# Ranking minibinder variants against the molybdopterin synthase sulfur carrier subunit

How do you grip a surface that mixes exposed hydrophobic side chains, charged groups and a glycine-ended tail offering little but backbone? That was the problem this site on the molybdopterin synthase sulfur carrier subunit posed for a 94-residue minibinder. All structures and binding effects here were computed, not measured, so read them as predictions.

Target sequence: MDRRGDRGSRQRRGAPCGNGTRVHVTVRLFARLREIAGAAELSRQLPDDATAGDAWNALAMEYPGLADYARSVSCAVNETYSRFTTRLHDGDEVAFLPPVSGG

Starting binder: SPSLPDEVREAYERDKKKFPGVNVDFSDFNRSDMRTFTRMVMKQMEKEGVPSFLGVTPEFLERLAREIDEFSDLDFAVVKKLLEILYYIFIKPQ

In silico complex, binder last:
């Protein structure tokens, strides 16, 4: 198992997944969030009941620098401003934006 | 090269004082970030049934998003300021 290539390298077949059905999402990171993760766009596989908040939490565990923004980050699903409780579906794009308000 | 229509620029200059507290910092946003953000505003205007605001229509915002890499740095700065107001109206929760 590649220690650096965890969730970005999905097995397409073989042993059953422990979480059953998964959804594949594209994560887009804005501005300083992009710099922290080292990528503007990431592919992720999440449980089929995952929300935008679940995607964020998984990323923040993967890239600890993101956790500093957890109370101030905004999100959009398919370019629509969304709550973190928004359910994600297969093929969705979820964007995370750092705070743009002064403070 | 594209430029902002005069009507949009004039509407922004006339009305910007009506939105005190619009204090948005896009300094870390590149043109790709601003493209996606422009489309978010467009979709929010469509969702709320607003045909135009400050002389800006969803159709103009789509064109703006498509052409954002082609604006001069000066026009891009005006685009950022326009989007500060639109963010406050359509995206920022009340």
């Amino acid at each position: 198992m590649d220690r650096r290539g965890d969730r970005g390298s999905r097995q397409r077949r073989g042993a059953p997944c422990g979480n059953g059905t998964r959804v594949h999402v594209t994560v887009r990171l804005f501005a300083r969030l992009r710099e922290i993760a080292g990528a503007a766009e990431l592919s992720r596989q999440l449980p089929d009941d995952a929300t935008a908040g679940d995607a964020w939490n998984a990323l923040a565990m993967e890239y600890p620098g993101l956790a500093d923004y957890a109370r101030s980050v905004s999100c959009a699903v398919n370019e629509t401003y969304s709550r973190f409780t928004t359910r994600l579906h297969d093929g969705d794009e979820v964007a995370f934006l750092p705070p743009v308000s002064g403070g | 090269s594209p430029s902002l229509p005069d009507e949009v620029r004039e509407a922004y200059e006339r009305d910007k004082k009506k939105f005190p507290g619009v204090n948005v910092d896009f300094s870390d946003f590149n043109r790709s970030d601003m493209r996606t953000f422009t489309r978010m505003v467009m979709k929010q205007m469509e969702k709320e049934g607003v045909p135009s605001f400050l002389g800006v229509t969803p159709e103009f915002l789509e064109r703006l998003a498509r052409e954002i890499d082609e604006f001069s740095d000066l026009d891009f700065a005006v685009v950022k300021k326009l989007l500060e107001i639109l963010y406050y109206i359509f995206i920022k929760p009340q």

Each round edited the working design, meaning the best binder so far, and edits were carried forward only where stated.

## Round 1: p.Asp15Leu

Binder Asp15, in helix 1, had no lasting contact with the target. Following p.Asp15Leu, predicted binding was greatly enhanced, and the edit was kept. Leucine also stayed clear of the target, while binder Asp28 and Phe29 lost packing against target Ala31 and Leu97, respectively. The contacts did not explain the gain.

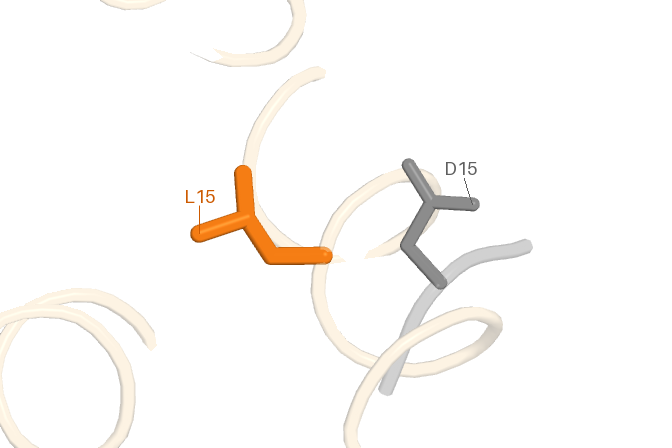
The p.Asp15Leu site, with no target residue close enough to draw; close-ups show old side chains gray, new ones orange and target residues blue. Only one of the repeated predictions is pictured each time, with dashes for its possible hydrogen bonds; a bond that most other predictions lack is treated as absent in the text.

## Round 2: p.Val24Met and p.Asn30Glu

In the binder's loop, Val24 rested on target Val100 and Asn30 grazed target Arg34. The model said these edits weakened the interface severely. Met24 only skimmed the target's tail, while Glu30 formed a salt bridge with target Arg34 but sat near target Glu35. Lost packing, charge repulsion or both may have been responsible.

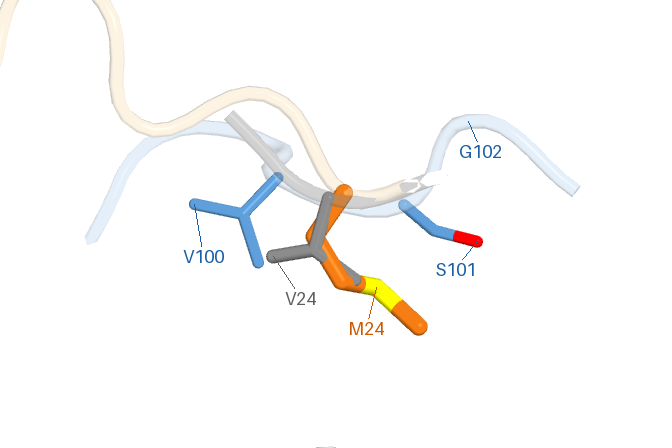
Edit p.Val24Met beside target Val100, Ser101 and Gly102.

## Round 3: p.Val24Trp

Binder Val24, the neighbor of target Val100, was next changed alone. Carrying p.Val24Trp, the modeled complex appeared less stable than the working design. Tryptophan lay along target Val100 through Gly103, binder Asn23 gained a backbone hydrogen bond to Gly103, and binder Asp25 switched its backbone bond from Val100 to Ser101. The bulky ring probably pushed the tail out of its preferred register.

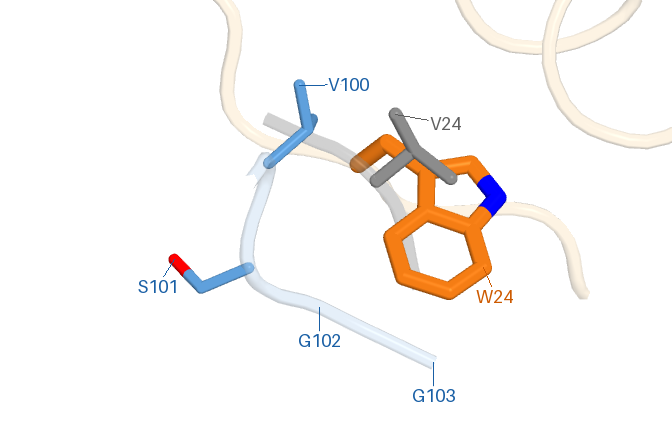
Edit p.Val24Trp with target Val100 through Gly103.

## Round 4: p.Asn23Asp and p.Tyr87Phe

Binder loop residue Asn23 lay against target Gly102, and Tyr87, in helix 4, against target Val100. The pair's predicted effect on binding was unfavorable. Asp23 barely reached the tail, though Phe87 still met Val100 and binder Lys92 gained a hydrogen bond to target Ser101. Either the added charge or the missing hydroxyl could have mattered.

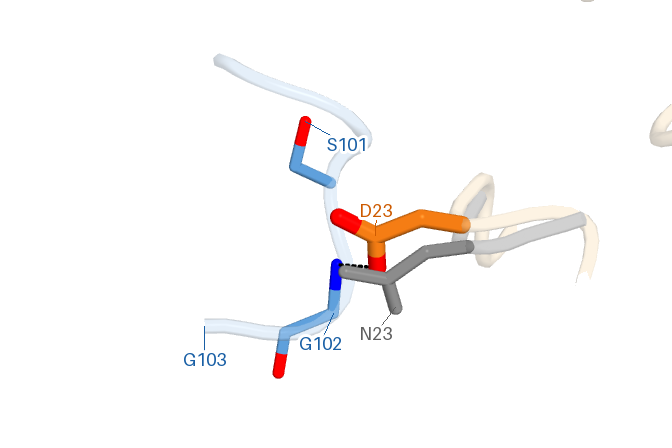
Edit p.Asn23Asp near target Ser101, Gly102 and Gly103.

## Round 5: p.Phe26Leu and p.Phe37Arg

Binder loop residue Phe26 pressed on target Val100, while Phe37, in helix 2, brushed target Leu97. The sequence containing both edits was predicted to bind far more loosely. No reliable placement emerged, leaving the new contacts unknown. Arginine in hydrophobic surroundings was a plausible cost, as was losing the Phe26 ring.

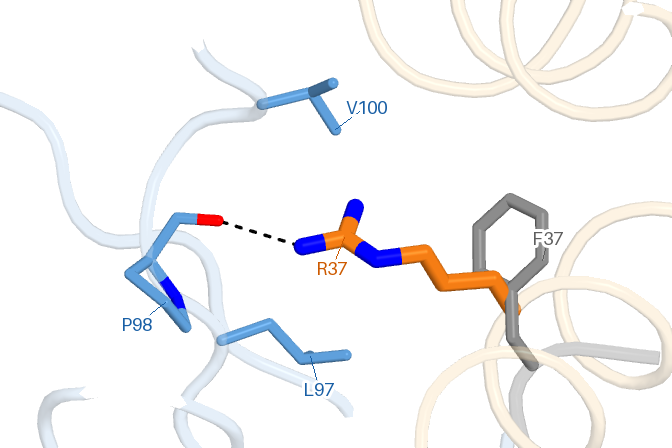
Edit p.Phe37Arg with target Leu97, Pro98 and Val100.

## Round 6: p.Asn23Gln and p.Val24Ile

Binder Asn23 and Val24 sat against target Gly102 and Val100, respectively. Where both edits were made, computed affinity was roughly preserved. Gln23 made a backbone hydrogen bond with Gly102, and Ile24 maintained the Val100 packing. Isoleucine is beta-branched like valine, which may have suited this spot better than methionine or tryptophan.

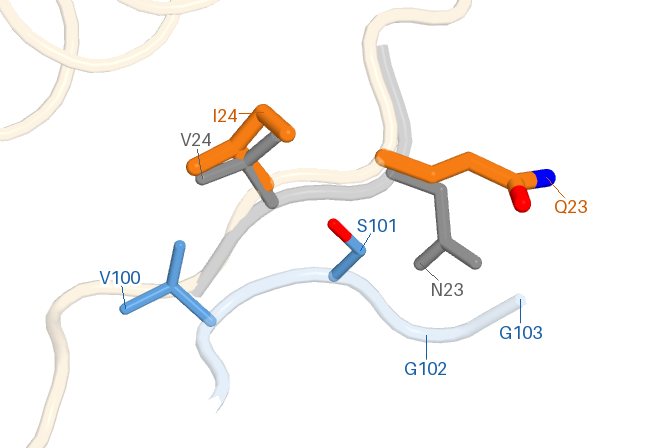
Edits p.Asn23Gln and p.Val24Ile with target Val100 through Gly103.

## Round 7: p.Asp25Ala and p.Lys92Arg

Binder loop residue Asp25 paired backbones with target Val100, and Lys92, in helix 4, grazed target Ser101. Following these edits, predicted binding was sharply reduced. Ala25 retained only glancing contact, Arg92 made none consistently, and binder Asp28 lost its salt bridge to target Arg32. Alanine can form the same backbone bond, so aspartate may have helped shape the loop, although neither edit was tested alone.

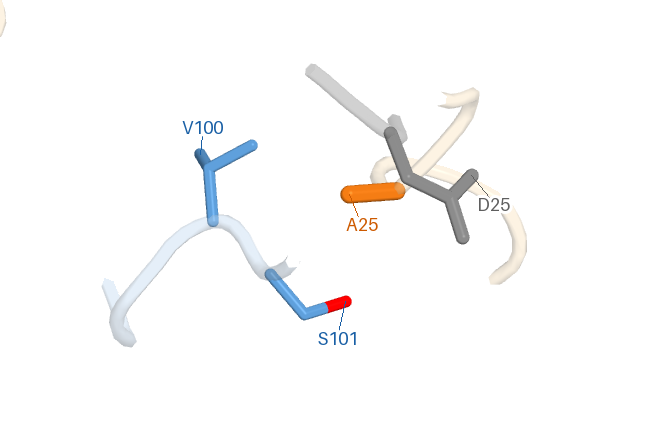
Edit p.Asp25Ala beside target Val100 and Ser101.

## Round 8: p.Phe37Val and p.Leu74Glu

Binder Phe37 lightly touched target Leu97, while Leu74, in helix 4, had no regular target partner. The model said the pair strengthened the interface greatly, and both joined the working design. Val37 only brushed target Phe30 and Leu97, and Glu74 stayed off the interface. These contacts neither explained the gain nor showed which edit supplied it.

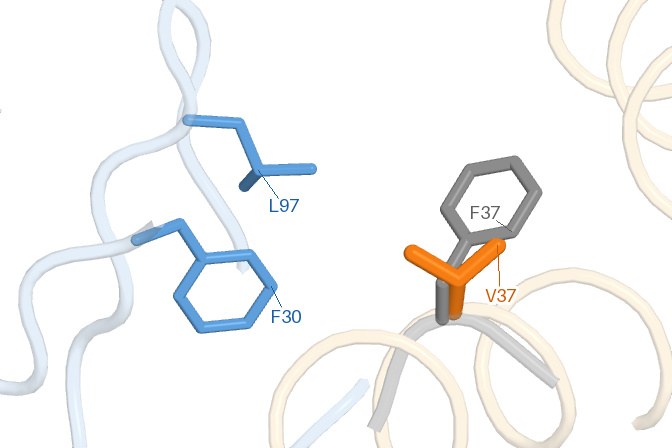
Edit p.Phe37Val with target Phe30 and Leu97.

## Round 9: p.Phe29Trp and p.Tyr87Met

Binder loop residue Phe29 nestled among target Phe30, Ala31, Leu97, Pro98 and Val100, the last also touched by binder Tyr87. Carrying both edits, the modeled complex appeared far less stable. Trp29 lost Val100 while Met87 retained it, and new hydrogen bonds elsewhere did not compensate. The larger ring may have fitted this hydrophobic patch poorly, though methionine could have contributed.

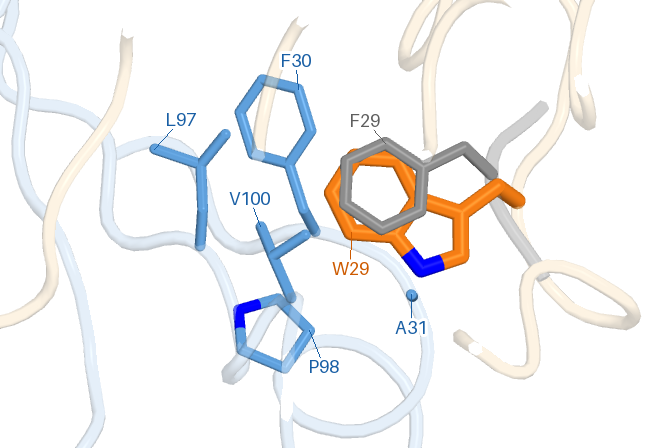
Edit p.Phe29Trp among target Phe30, Ala31, Leu97, Pro98 and Val100.

## Round 10: p.Asp33Phe and p.Pro93Ser

Asp33, in binder helix 2, leaned on target Phe30, hydrogen-bonded to the target's Ala31 backbone and formed a salt bridge with its Arg34. Binder loop residue Pro93 had no persistent target contact. The computed effect of these edits was strongly unfavorable. Phe33 touched target Phe30, Leu97 and Val100, while Ser93 stayed unengaged. Binder Phe29 lost target Phe30, and binder Asp28 lost its salt bridge. Hydrophobic contact apparently could not replace the acid's polar bonds.

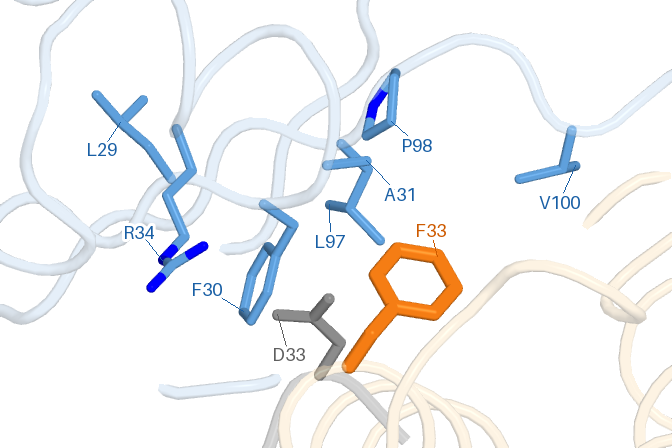
Edit p.Asp33Phe with target residues including Phe30, Arg34, Leu97 and Val100.

## Round 11: p.Asp33Trp and p.Pro93Tyr

The same binder positions changed again: Asp33, which engaged target Phe30, Ala31 and Arg34, and the unengaged Pro93. This sequence was predicted to bind much more loosely. Trp33 spread across target residues including Phe30, Ala76 and Leu97, while Tyr93 found no steady partner. The binder shifted, and its Asp25 and Phe26 lost their hold on target Val100, suggesting that accommodating the indole disrupted the loop's grip.

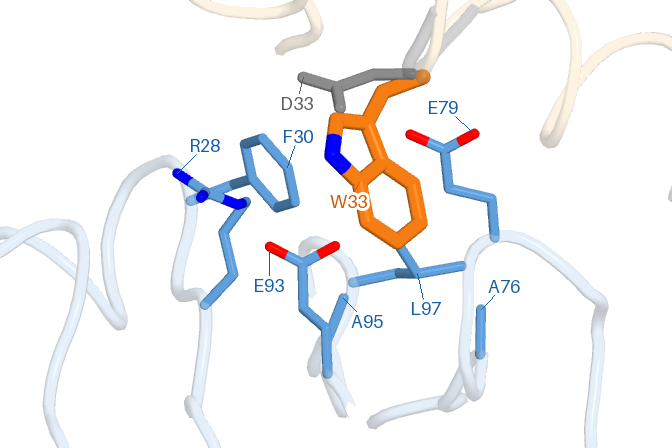
Edit p.Asp33Trp, with the old binder overlaid on the new pose, near target Arg28, Phe30, Ala76 and Leu97.

## Round 12: p.Asp33Tyr

This time binder Asp33, with its polar bonds to target Ala31 and Arg34, changed alone. Where p.Asp33Tyr was made, predicted affinity fell steeply. The model could not place the binder with confidence. This suggested that replacing the acid with an aromatic ring could also have accounted for the previous two outcomes.

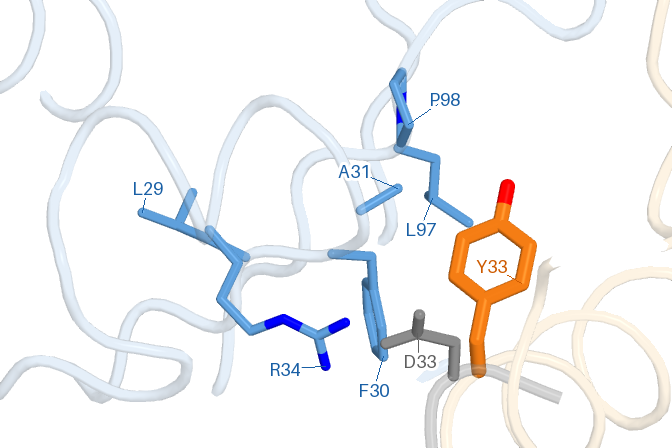
Edit p.Asp33Tyr with target residues including Phe30, Ala31 and Arg34.

## Round 13: p.Phe29Ala and p.Asp33Val

Binder Phe29 covered the target's hydrophobic patch, and Asp33 bonded to target Ala31 and Arg34 beside it. Following both edits, modeled binding was greatly reduced. No dependable arrangement emerged. Alanine presumably left the patch uncovered and valine could not supply the polar bonds, but their costs could not be separated.

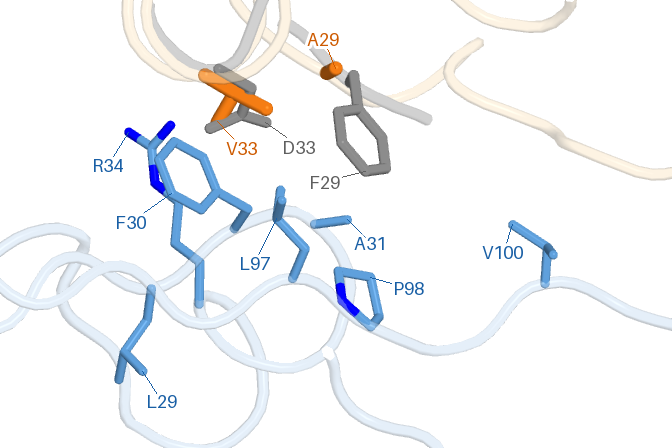
Edits p.Phe29Ala and p.Asp33Val with target residues including Phe30, Arg34 and Val100.

## Round 14: p.Asn23His and p.Asp28Gln

In the working design's loop, Asn23 now paired backbones with target Gly102, and Asp28 formed a salt bridge with target Arg32. The model said these edits left the interface about as strong. His23 preserved the backbone bond, while Gln28 gave up the bridge and merely grazed target Ala31 and Arg34. That bridge seemed dispensable, unless histidine offset its loss.

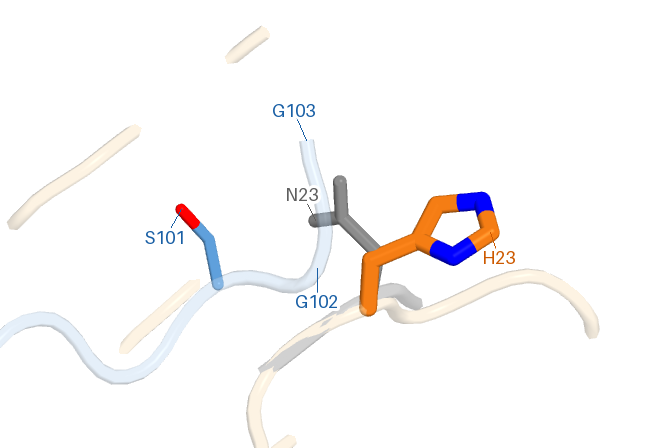
Edit p.Asn23His near target Ser101, Gly102 and Gly103.

## Round 15: p.Asn30Gln

Binder loop residue Asn30 only just reached target Arg34. Carrying p.Asn30Gln, the modeled complex appeared about as stable as the working design. The longer amide lay against Arg34 and hydrogen-bonded to it, perhaps gaining no more than it paid in lost hydration and flexibility.

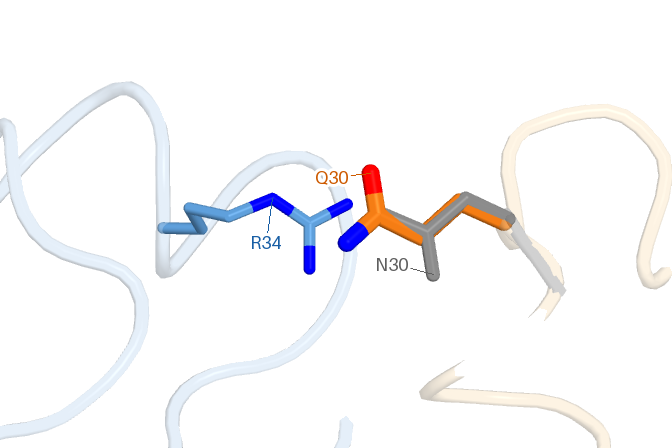
Edit p.Asn30Gln beside target Arg34.

## Round 16: p.Asp33Glu and p.Lys92Leu

Binder Asp33 engaged target Phe30, Ala31 and Arg34, whereas Lys92 now lacked a consistent target contact. The pair's predicted effect on binding was favorable, and both were kept. Glu33 preserved the aspartate's interactions, and Leu92 brushed target Ser101. New hydrogen bonds involving backbone linked binder Asn23, Asp28 and Ser32 to target Ser101, Arg34 and Arg28, respectively. The longer acid may have let the interface settle better, but neither edit was isolated.

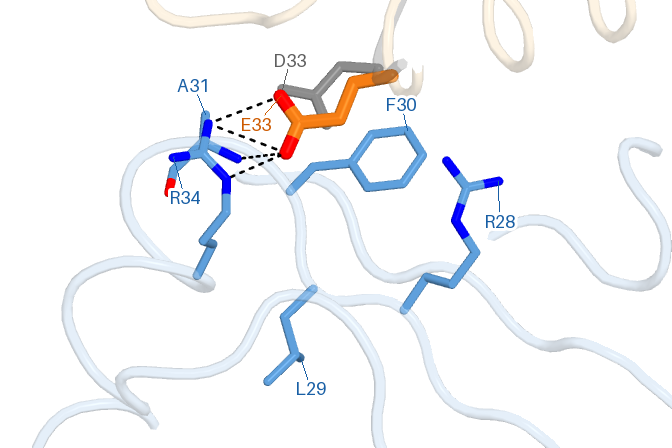
Edit p.Asp33Glu with target Arg28, Leu29, Phe30, Ala31 and Arg34.

## What this target wants from a binder

The best design overall combined p.Asp15Leu, p.Asp33Glu, p.Phe37Val, p.Leu74Glu and p.Lys92Leu. It ranked far above the start, with a confidently predicted interface.

Final binder: SPSLPDEVREAYERLKKKFPGVNVDFSDFNRSEMRTVTRMVMKQMEKEGVPSFLGVTPEFLERLAREIDEFSDEDFAVVKKLLEILYYIFILPQ

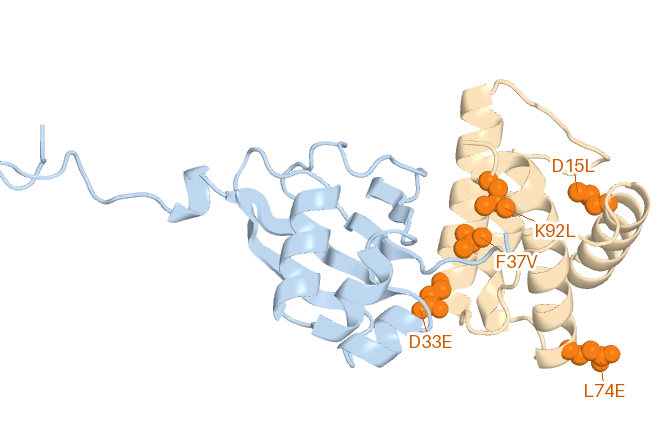
The final complex, with the target pale blue, the binder pale orange and side chains differing from the start as orange spheres.

The predictions favored phenylalanine at binder position 29, covering the target's hydrophobic patch, and an acid at 33, bonding to target Ala31 and Arg34. Around target Val100, they favored valine or isoleucine at binder position 24, alongside Asp25, Phe26 and Tyr87. Binder position 23 accepted asparagine, glutamine or histidine.

Binder Thr36 met target Arg28 and Phe30, basic Arg39 and Lys43 met target Glu79, and hydrophobic Met40 and Ile91 met target Tyr81, though none of these was varied.

The predictions argued against aromatics at binder position 33 and tryptophan at 24. From paired edits only, they also disfavored resizing Phe29, removing Asp25 or placing arginine at 37. Extra contact tended to fare poorly when it displaced the binder's backbone pairing with the target's tail.